Researcher: This site mixes greasy side chains with acids and bases, so a binder has to cover the former without stranding the charges on the latter. The target is a bacterial phosphotyrosine protein phosphatase I domain-containing protein, and the binder is a 64-residue minibinder.

Target sequence: MPPESLQHVLFLCTGNSARSILAESVLQHRGGSRFQAHSAGSHPTGEVHPMALEVLAEAGYPHEGFQSKTWERFTSEAAPPLDFVLTVCDRAAGEGCPVWPGQPISAHWGLPDPAAIEGPASIRRNAFQQTLLRIEDRIAHFLRLARSANHPNDWKIGLSQAEFPEAPKPRPAE

Starting binder: GPEVYFVPPRYFDDNLPRLPPNDGNFALMMQFIKDVIAEDPGLSEEEIMRRAYRRLVEAVEAAQ

The predicted pose of the binder on its target:
């Protein structure tokens, strides 16, 4: 059963060129009519990374119309009120977020920056594909919570329980 | 969903365990790829991936 009200989700990363764009696209596609996805950066590059668009297109996700832009767009009185703010920056970067109006539910989904990988193009593209897969897992978890969470604390607990699972044992099915 | 591997099958060393692509292993693998490239920028894709994955296996085993 879809909810009657649209909820707004902001994904943050430093450059708003890779990780947050991937997350915005995946949620916009998979979240149906319940969620409106957004993305922003603390130090936007001004351009969306072409490999982010390529891996989205190959996977069948939206890959047009995205912008690298400052988070300040979401602090103005004209901005939509945010229900969720999810940071996808590197945890080691320690990026601070502003105090958001409306007290959105927040969580840290830190992921390595695929754009920081140099070397052969195939290695760099693989980094974007693997990042997309990690983001898909996170968004799938978010959407499972959306079907069961009825209170902000349910969201906080559920999002924190899945942030960084222990490295599992090698799979026996190999 | 389909199984996801850190290393393309054509580069996999059959003597190493197949590690699942969880968040922790992914973050380590990304860092090891960066490290290998920085240490020897001339390596082939295959050598980069094989060396990085060997480091990942060693790190996971050391943590157990």
């Amino acid at each position: 059963m879809p909810p009657e009200s649209l909820q707004h989700v902001l994904f943050l990363c430093t450059g708003n060129s890779a990780r947050s764009i991937l997350a915005e696209s995946v949620l916009q596609h998979r979240g149906g009519s319940r969620f409106q996805a957004h993305s922003a950066g603390s130090h936007p590059t001004g351009e969306v990374h072409p490999m982010a668009l390529e891996v989205l297109a190959e996977a069948g996700y939206p890959h047009e119309g995205f912008q690298s832009k400052t988070w300040e767009r979401f602090t103005s009185e004209a901005a939509p009120p945010l229900d969720f703010v999810l940071t996808v920056c590197d945890r080691a970067a320690g990026e601070g977020c502003p105090v958001w109006p409306g007290q959105p539910i927040s969580a840290h989904w830190g992921l390595p920056d695929p754009a920081a990988i140099e070397g052969p193009a195939s290695i760099r593209r693989n980094a974007f594909q693997q990042t997309l897969l990690r983001i898909e897992d996170r968004i799938a978890h978010f959407l499972r919570l959306a079907r069961s969470a009825n209170h902000p604390n349910d969201w906080k607990i559920g999002l924190s329980q899945a942030e960084f699972p222990e490295a599992p044992k090698p799979r026996p099915a190999e | 969903g389909p199984e996801v591997y850190f290393v393309p099958p054509r580069y996999f060393d059959d003597n190493l365990p197949r590690l699942p692509p969880n968040d922790g292993n992914f973050a380590l693998m990304m860092q090891f790829i960066k490290d290998v490239i920085a240490e020897d920028p001339g390596l082939s894709e295959e050598e980069i991936m094989r060396r990085a994955y060997r480091r990942l296996v060693e790190a996971v085993e050391a943590a157990q």

Modeller: Every structure and binding outcome here is computed, not measured. Mutations are always in the binder, and residues numbered above 64 belong to the target. Each candidate is compared with the parent sequence, the best design so far.

Researcher: Give a verdict on E3R+V4R+P21N: tighter, looser or the same?

Modeller: Tighter, by prediction. In the binder's opening loop, R3 settles against the target's L133, while R4 finds no stable partner. Proline 21 offered only a backbone hydrogen bond to R134; asparagine keeps it and adds side-chain bonds to Q130 and R134. Binder F6 and N22 gain backbone bonds too. The richer polar network may explain the gain, and all three mutations enter the parent sequence.

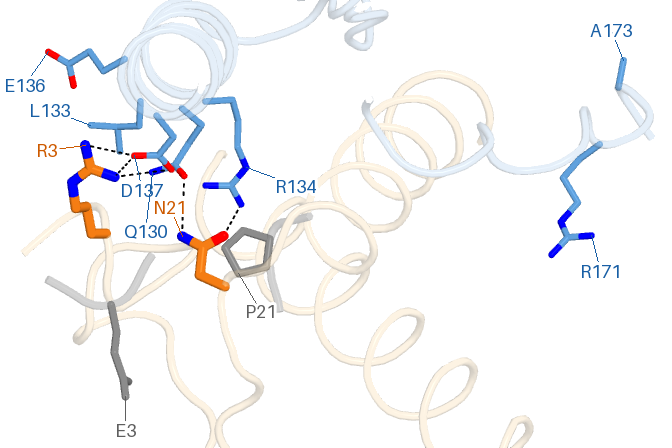
P21N and E3R near target Q130, L133 and R134, with old side chains gray, new ones orange and target residues blue. Only one of the repeated predictions is pictured each time, with dashes for its possible hydrogen bonds; the text goes by what most predictions agree on, which may be fewer bonds.

Researcher: Relative to that parent, is Q31A+I33V tighter or looser?

Modeller: Neither; predicted affinity matches. In helix 1, position 31 has no lasting contact either way, and the smaller V33 still reaches the target's I117. The parent stays.

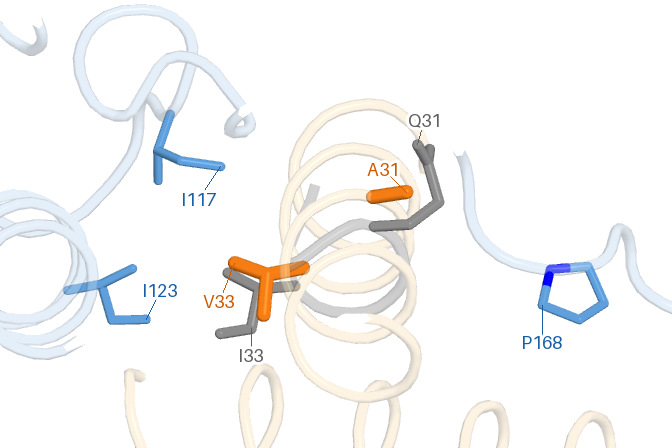
I33V and Q31A with target I117, I123 and P168.

Researcher: Does F26V+K34R hold on as well?

Modeller: Just as well, in the model. R34 rests on the target's A116 and I117 as lysine did. F26, in helix 1, touches P112, Q130, T131, R134 and F164, whereas valine keeps only R134. The contacts don't explain why that costs so little. Neither mutation is kept.

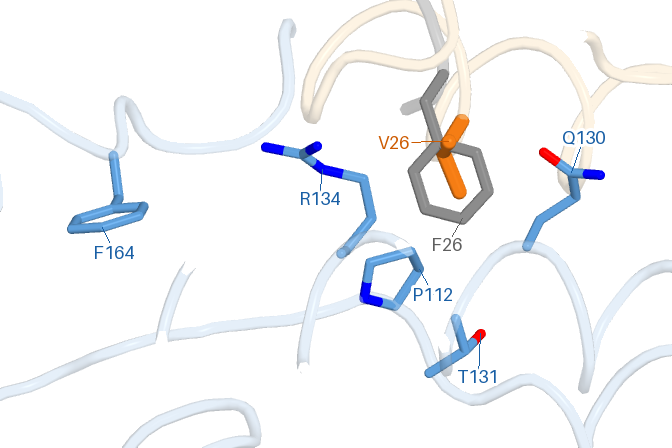
F26V with target P112, Q130, T131, R134 and F164.

Researcher: Does D23F+L28W+I37E bind less well?

Modeller: Yes, far less well by prediction, with no reliable pose. In the parent's helix 1, D23 forms salt bridges with the target's R134 and R138, L28 touches P168, and I37 lies against E118 and G119. Losing the bridges or putting an acid beside E118 could each hurt. The parent stands.

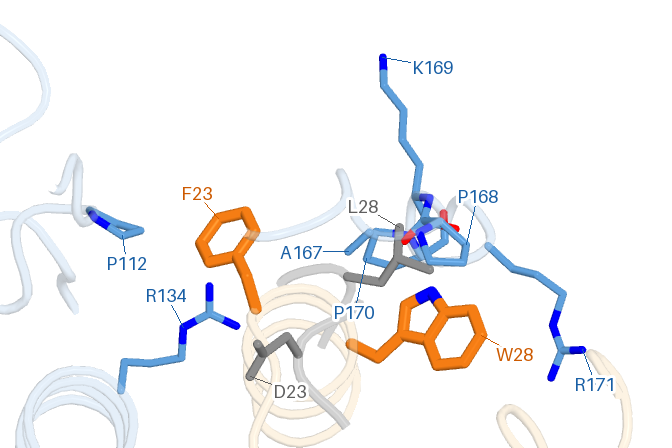
D23F and L28W with target P112, R134, P168 and R171.

Researcher: Does A27V+I48V do anything to binding?

Modeller: Not really; it is computed as neutral and left behind. Position 27 trades the target's F164 for P112, and position 48, in helix 2, loses P120 but keeps I123. Both stay nonpolar, which may be enough.

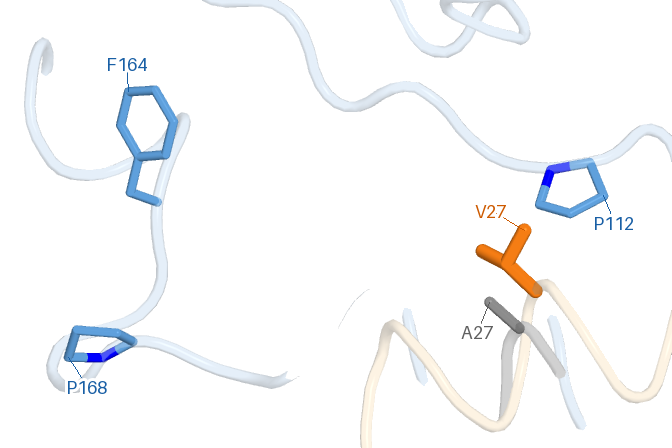
A27V with target P112, F164 and P168.

Researcher: Your verdict on P2T+D23W+F26E?

Modeller: Much looser, as modelled, so it is dropped. No dependable pose emerges. Binder P2 had no steady partner, but tryptophan cannot replace D23's salt bridges, and glutamate puts a charge where F26 met the target's P112 and F164. Either could be responsible.

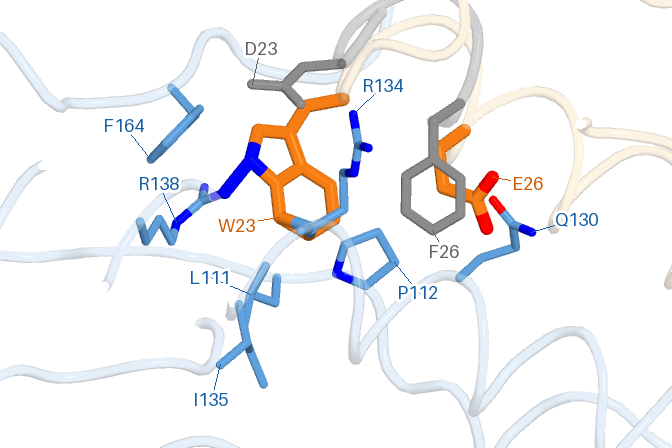
D23W and F26E with target P112, R134, R138 and F164.

Researcher: Is R3M+A27Y tighter or looser than the parent?

Modeller: Neither, by prediction. M3 exchanges packing on the target's L133 for a backbone bond to Q130. Y27 leaves F164, hydrogen-bonds to D90 and touches P112, A167 and P168, while binder F6 loses its bond to N126. Gains and losses may cancel, and the parent is unchanged.

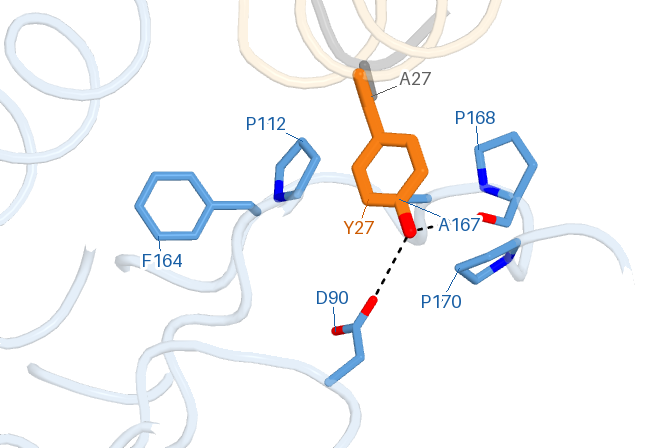
A27Y with target D90, P112, A167 and P168.

Researcher: Does I37V+E45H+I48T keep its grip?

Modeller: No, its predicted grip is far weaker, and it is discarded. V37 only grazes the target's E118 and G119. In helix 2, H45 touches I123 and N126 but lacks glutamate's hydrogen bond to S122, and polar T48 loses P120. Binder F6 and N21 each lose a bond too. Several small losses probably add up.

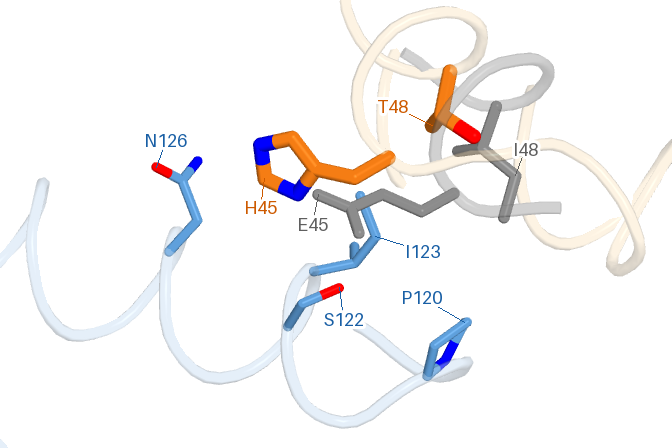
E45H and I48T with target P120, S122, I123 and N126.

Researcher: Does D23R+M30L+Q31V bind less well?

Modeller: Yes, far less well in the prediction, which cannot place it confidently. Arginine at 23 would face the target's R134 and R138, plausibly turning attraction into repulsion. Branched leucine may also fit poorly where flexible M30 lies among P112, P114, I117 and A127. Q31 had no firm contact to lose. The parent remains.

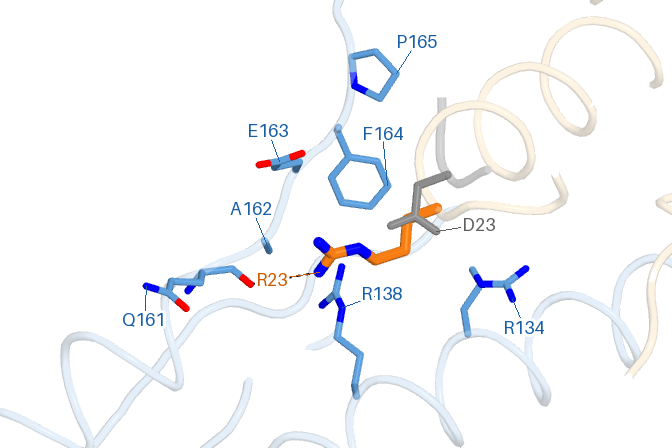
D23R with target R134, R138, E163 and F164.

Researcher: Does F6Y+F26R change binding?

Modeller: Yes, it is predicted to weaken it greatly, leaving no trustworthy pose, and is rejected. Binder F6 bonds to the target's N126 through its backbone, which tyrosine could also do. That makes R26 the likelier cause: it brings positive charge beside R134, into a spot that tolerated nonpolar valine.

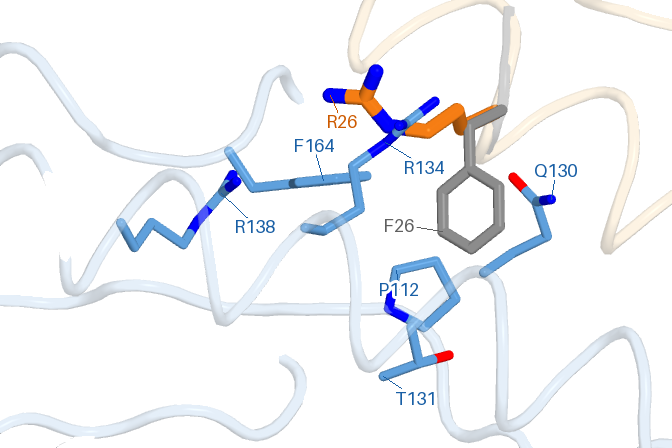
F26R, laid onto the parent's pose, with target P112, R134, R138 and F164.

Researcher: Tighter, looser or the same for N21Q+M30I+E45I?

Modeller: Much looser, by prediction. The longer Q21 loses the side-chain bonds to the target's Q130 and R134. I30 no longer reaches P114, and I45 adds packing on P120 but cannot hydrogen-bond to S122. The blame can't be divided, and none is retained.

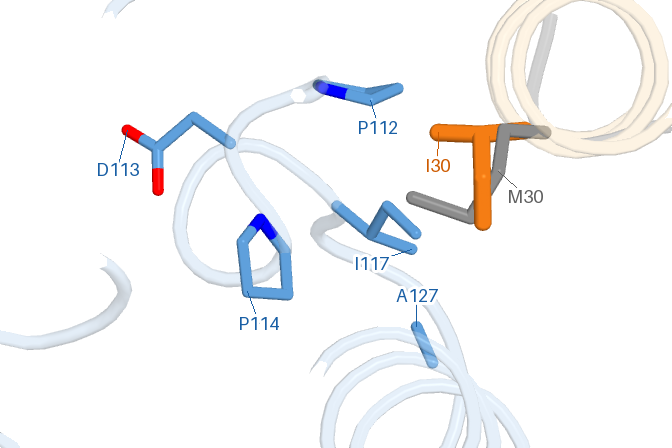
M30I with target P112, P114, I117 and A127.

Researcher: How does R3E+P8D compare with the parent?

Modeller: Its computed affinity is about equal. E3 lets go of the target's L133, and loop position 8 stays out of steady contact. So arginine at 3 seems dispensable, though the parent keeps it.

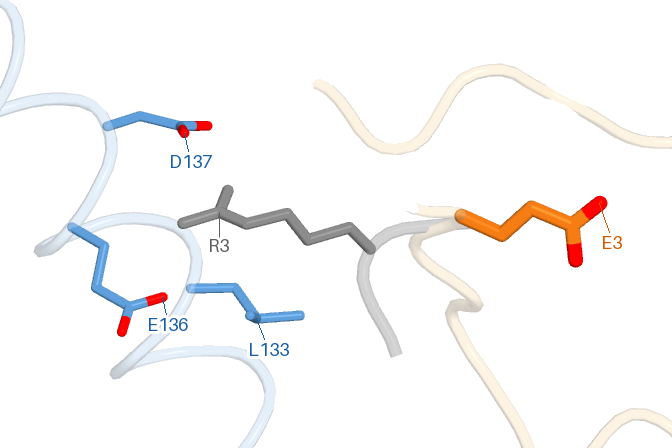
R3E with target L133, E136 and D137.

Researcher: Does R3K+Q31L hold on as well?

Modeller: Yes, just as well as modelled. K3 merely brushes the target's L133, and L31 brushes R171. Both positions look peripheral, and the parent carries on.

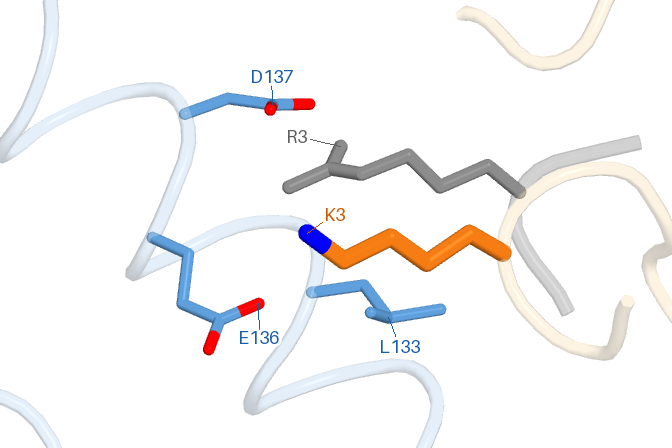
R3K with target L133, E136 and D137.

Researcher: Does N22T+G24A bind less well?

Modeller: No, it is predicted to bind better, and becomes the parent sequence. The local contacts don't explain it: T22 loses the backbone bond to the target's R134, and A24 has no steady partner. Alanine may stabilize the start of helix 1 better than glycine. Elsewhere, binder F6 and N21 each lose a hydrogen bond, but R4 now bonds to L133's backbone and lies against L133 and E166.

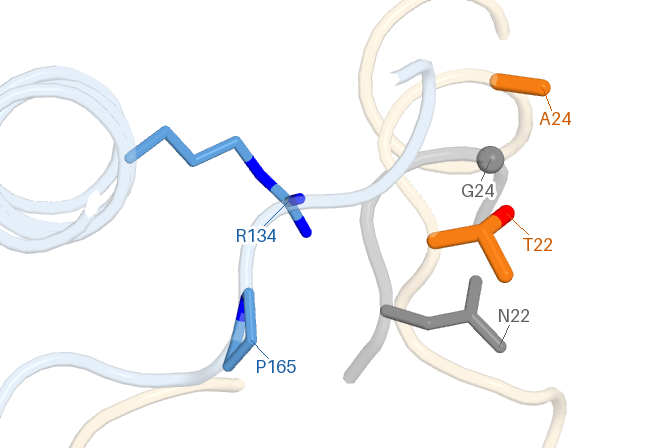
N22T and G24A with target R134 and P165.

Researcher: Does R3V+R4K+Y5R affect binding?

Modeller: Yes, a large predicted weakening, so the parent stays. In that parent, R3 pairs with the target's E136, R4 forms salt bridges with D137 and E166, and Y5 hydrogen-bonds to N126 and Q130. Now V3 keeps only L133, K4 has no stable contact, and R5 just skims Q130. Positive charge alone may not replace arginine's reach and forked hydrogen-bonding tip.

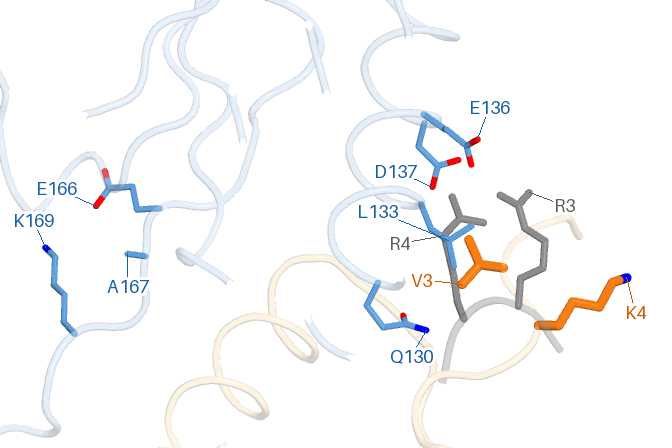
R3V and R4K with target L133, E136, D137 and E166.

Researcher: And the verdict on R3A+N21T+M49Y?

Modeller: Tighter, by prediction, and all three pass into the parent sequence. A3 and T21 give up side-chain interactions but keep their backbone bonds to the target's Q130 and R134, respectively. In helix 2, Y49 covers I123 as methionine did and adds a hydrogen bond to N126. Binder P2 and Y5 gain packing on Q129 and Q130. Tyrosine's double role may help, but no candidate isolates it.

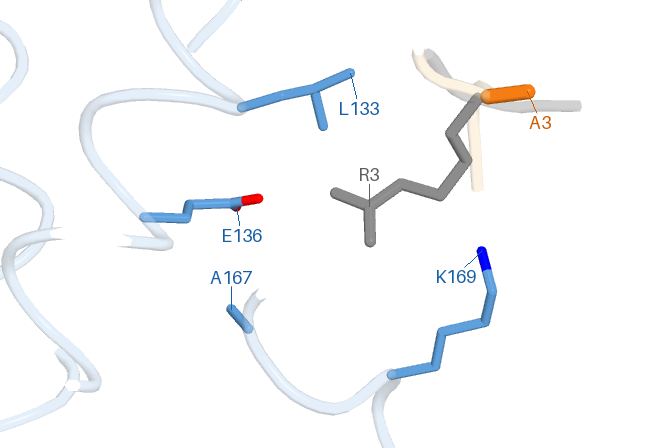
R3A with target L133, E136, A167 and K169.

Researcher: Is A24V+F26V+Y49H tighter or looser?

Modeller: Far looser in the model, and not adopted. The pose shifts. V24 loses alanine's backbone bond to the target's E163, V26 keeps only R134, and H49 leaves I123 and N126. The opening loop sheds contacts too. F26V was tolerated earlier, so the other mutations or the combination may be responsible.

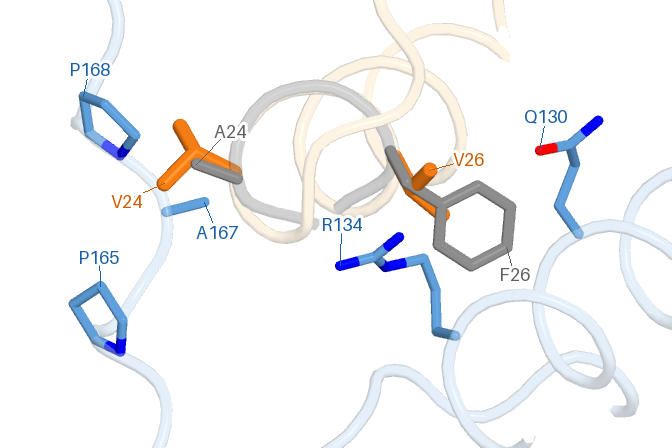
F26V and A24V, with the old binder laid onto the new pose, near target Q130, R134 and P165.

Researcher: Does R4N+T21W+E45L still hold on as well?

Modeller: No, predicted binding is far poorer, with no credible pose. Asparagine cannot make R4's salt bridges, tryptophan may crowd the loop beside the target's R134, and leucine cannot make E45's bond to S122. Any of these could matter. The parent stands.

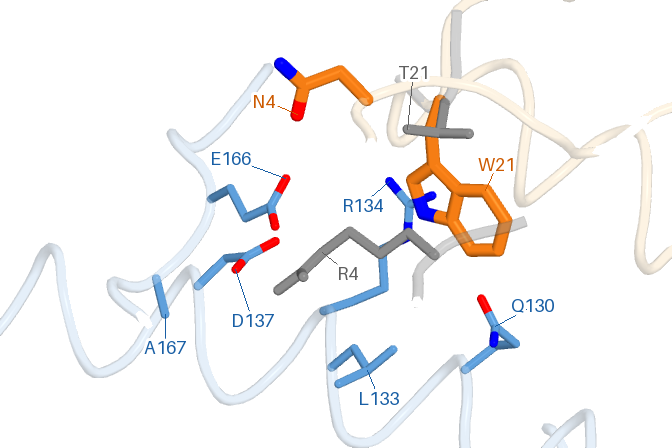
R4N and T21W, laid onto the parent's pose, with target L133, R134, D137 and E166.

Researcher: Does R4W+T22N+D23N bind less well?

Modeller: Yes, less well by prediction. W4 loses arginine's contacts, and N22 lacks the backbone bond to the target's R134 that T22 makes in this parent. Neutral N23 hydrogen-bonds to R134 but forfeits both salt bridges. Lost charge pairing at 4 and 23 is a plausible cause, and the parent is retained.

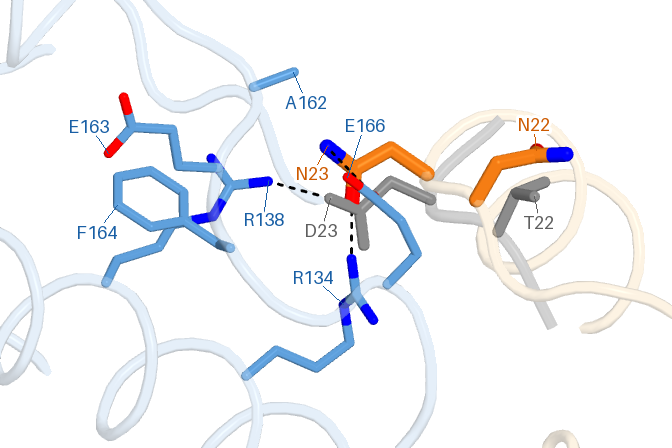
D23N and T22N with target R134, R138, E163 and E166.

Researcher: Which design comes out best overall?

Modeller: The one carrying E3A+V4R+P21T+N22T+G24A+M49Y. It is predicted to bind far better than the start, with a confidently modelled interface.

Final binder: GPARYFVPPRYFDDNLPRLPTTDANFALMMQFIKDVIAEDPGLSEEEIYRRAYRRLVEAVEAAQ

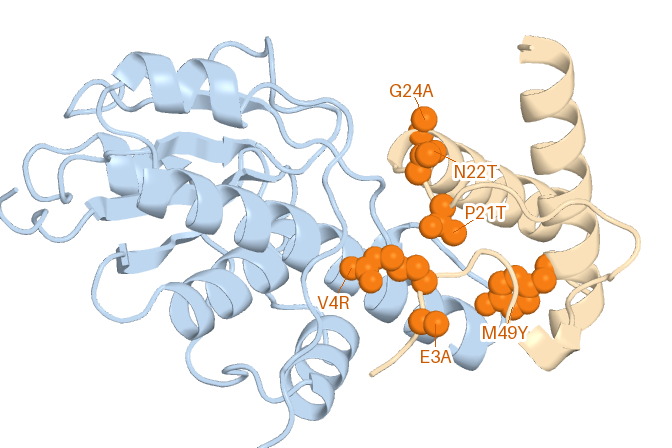
The final complex, with the target pale blue, the binder pale orange and side chains that differ from the start as orange spheres.

Researcher: What does this target want from a binder?

Modeller: The predictions favor two charged anchors: binder D23 against the target's R134 and R138, and R4 against D137 and E166. They favor nonpolar packing between helix 1 and the target, with F26 by P112, M30 by P114 and I117, and I37 by G119, plus I48 on I123. Nearby, E45 supplies a hydrogen bond to S122, while Y5 and Y49 combine packing with bonds to N126. Positions 3 and 21 can work through their backbones, and 27 and 31 accept varied side chains.

The predictions argue against removing either anchor, placing a charge at 26, branching the side chain at 30 or replacing E45. Those mutations all came with others, so each warning is an inference.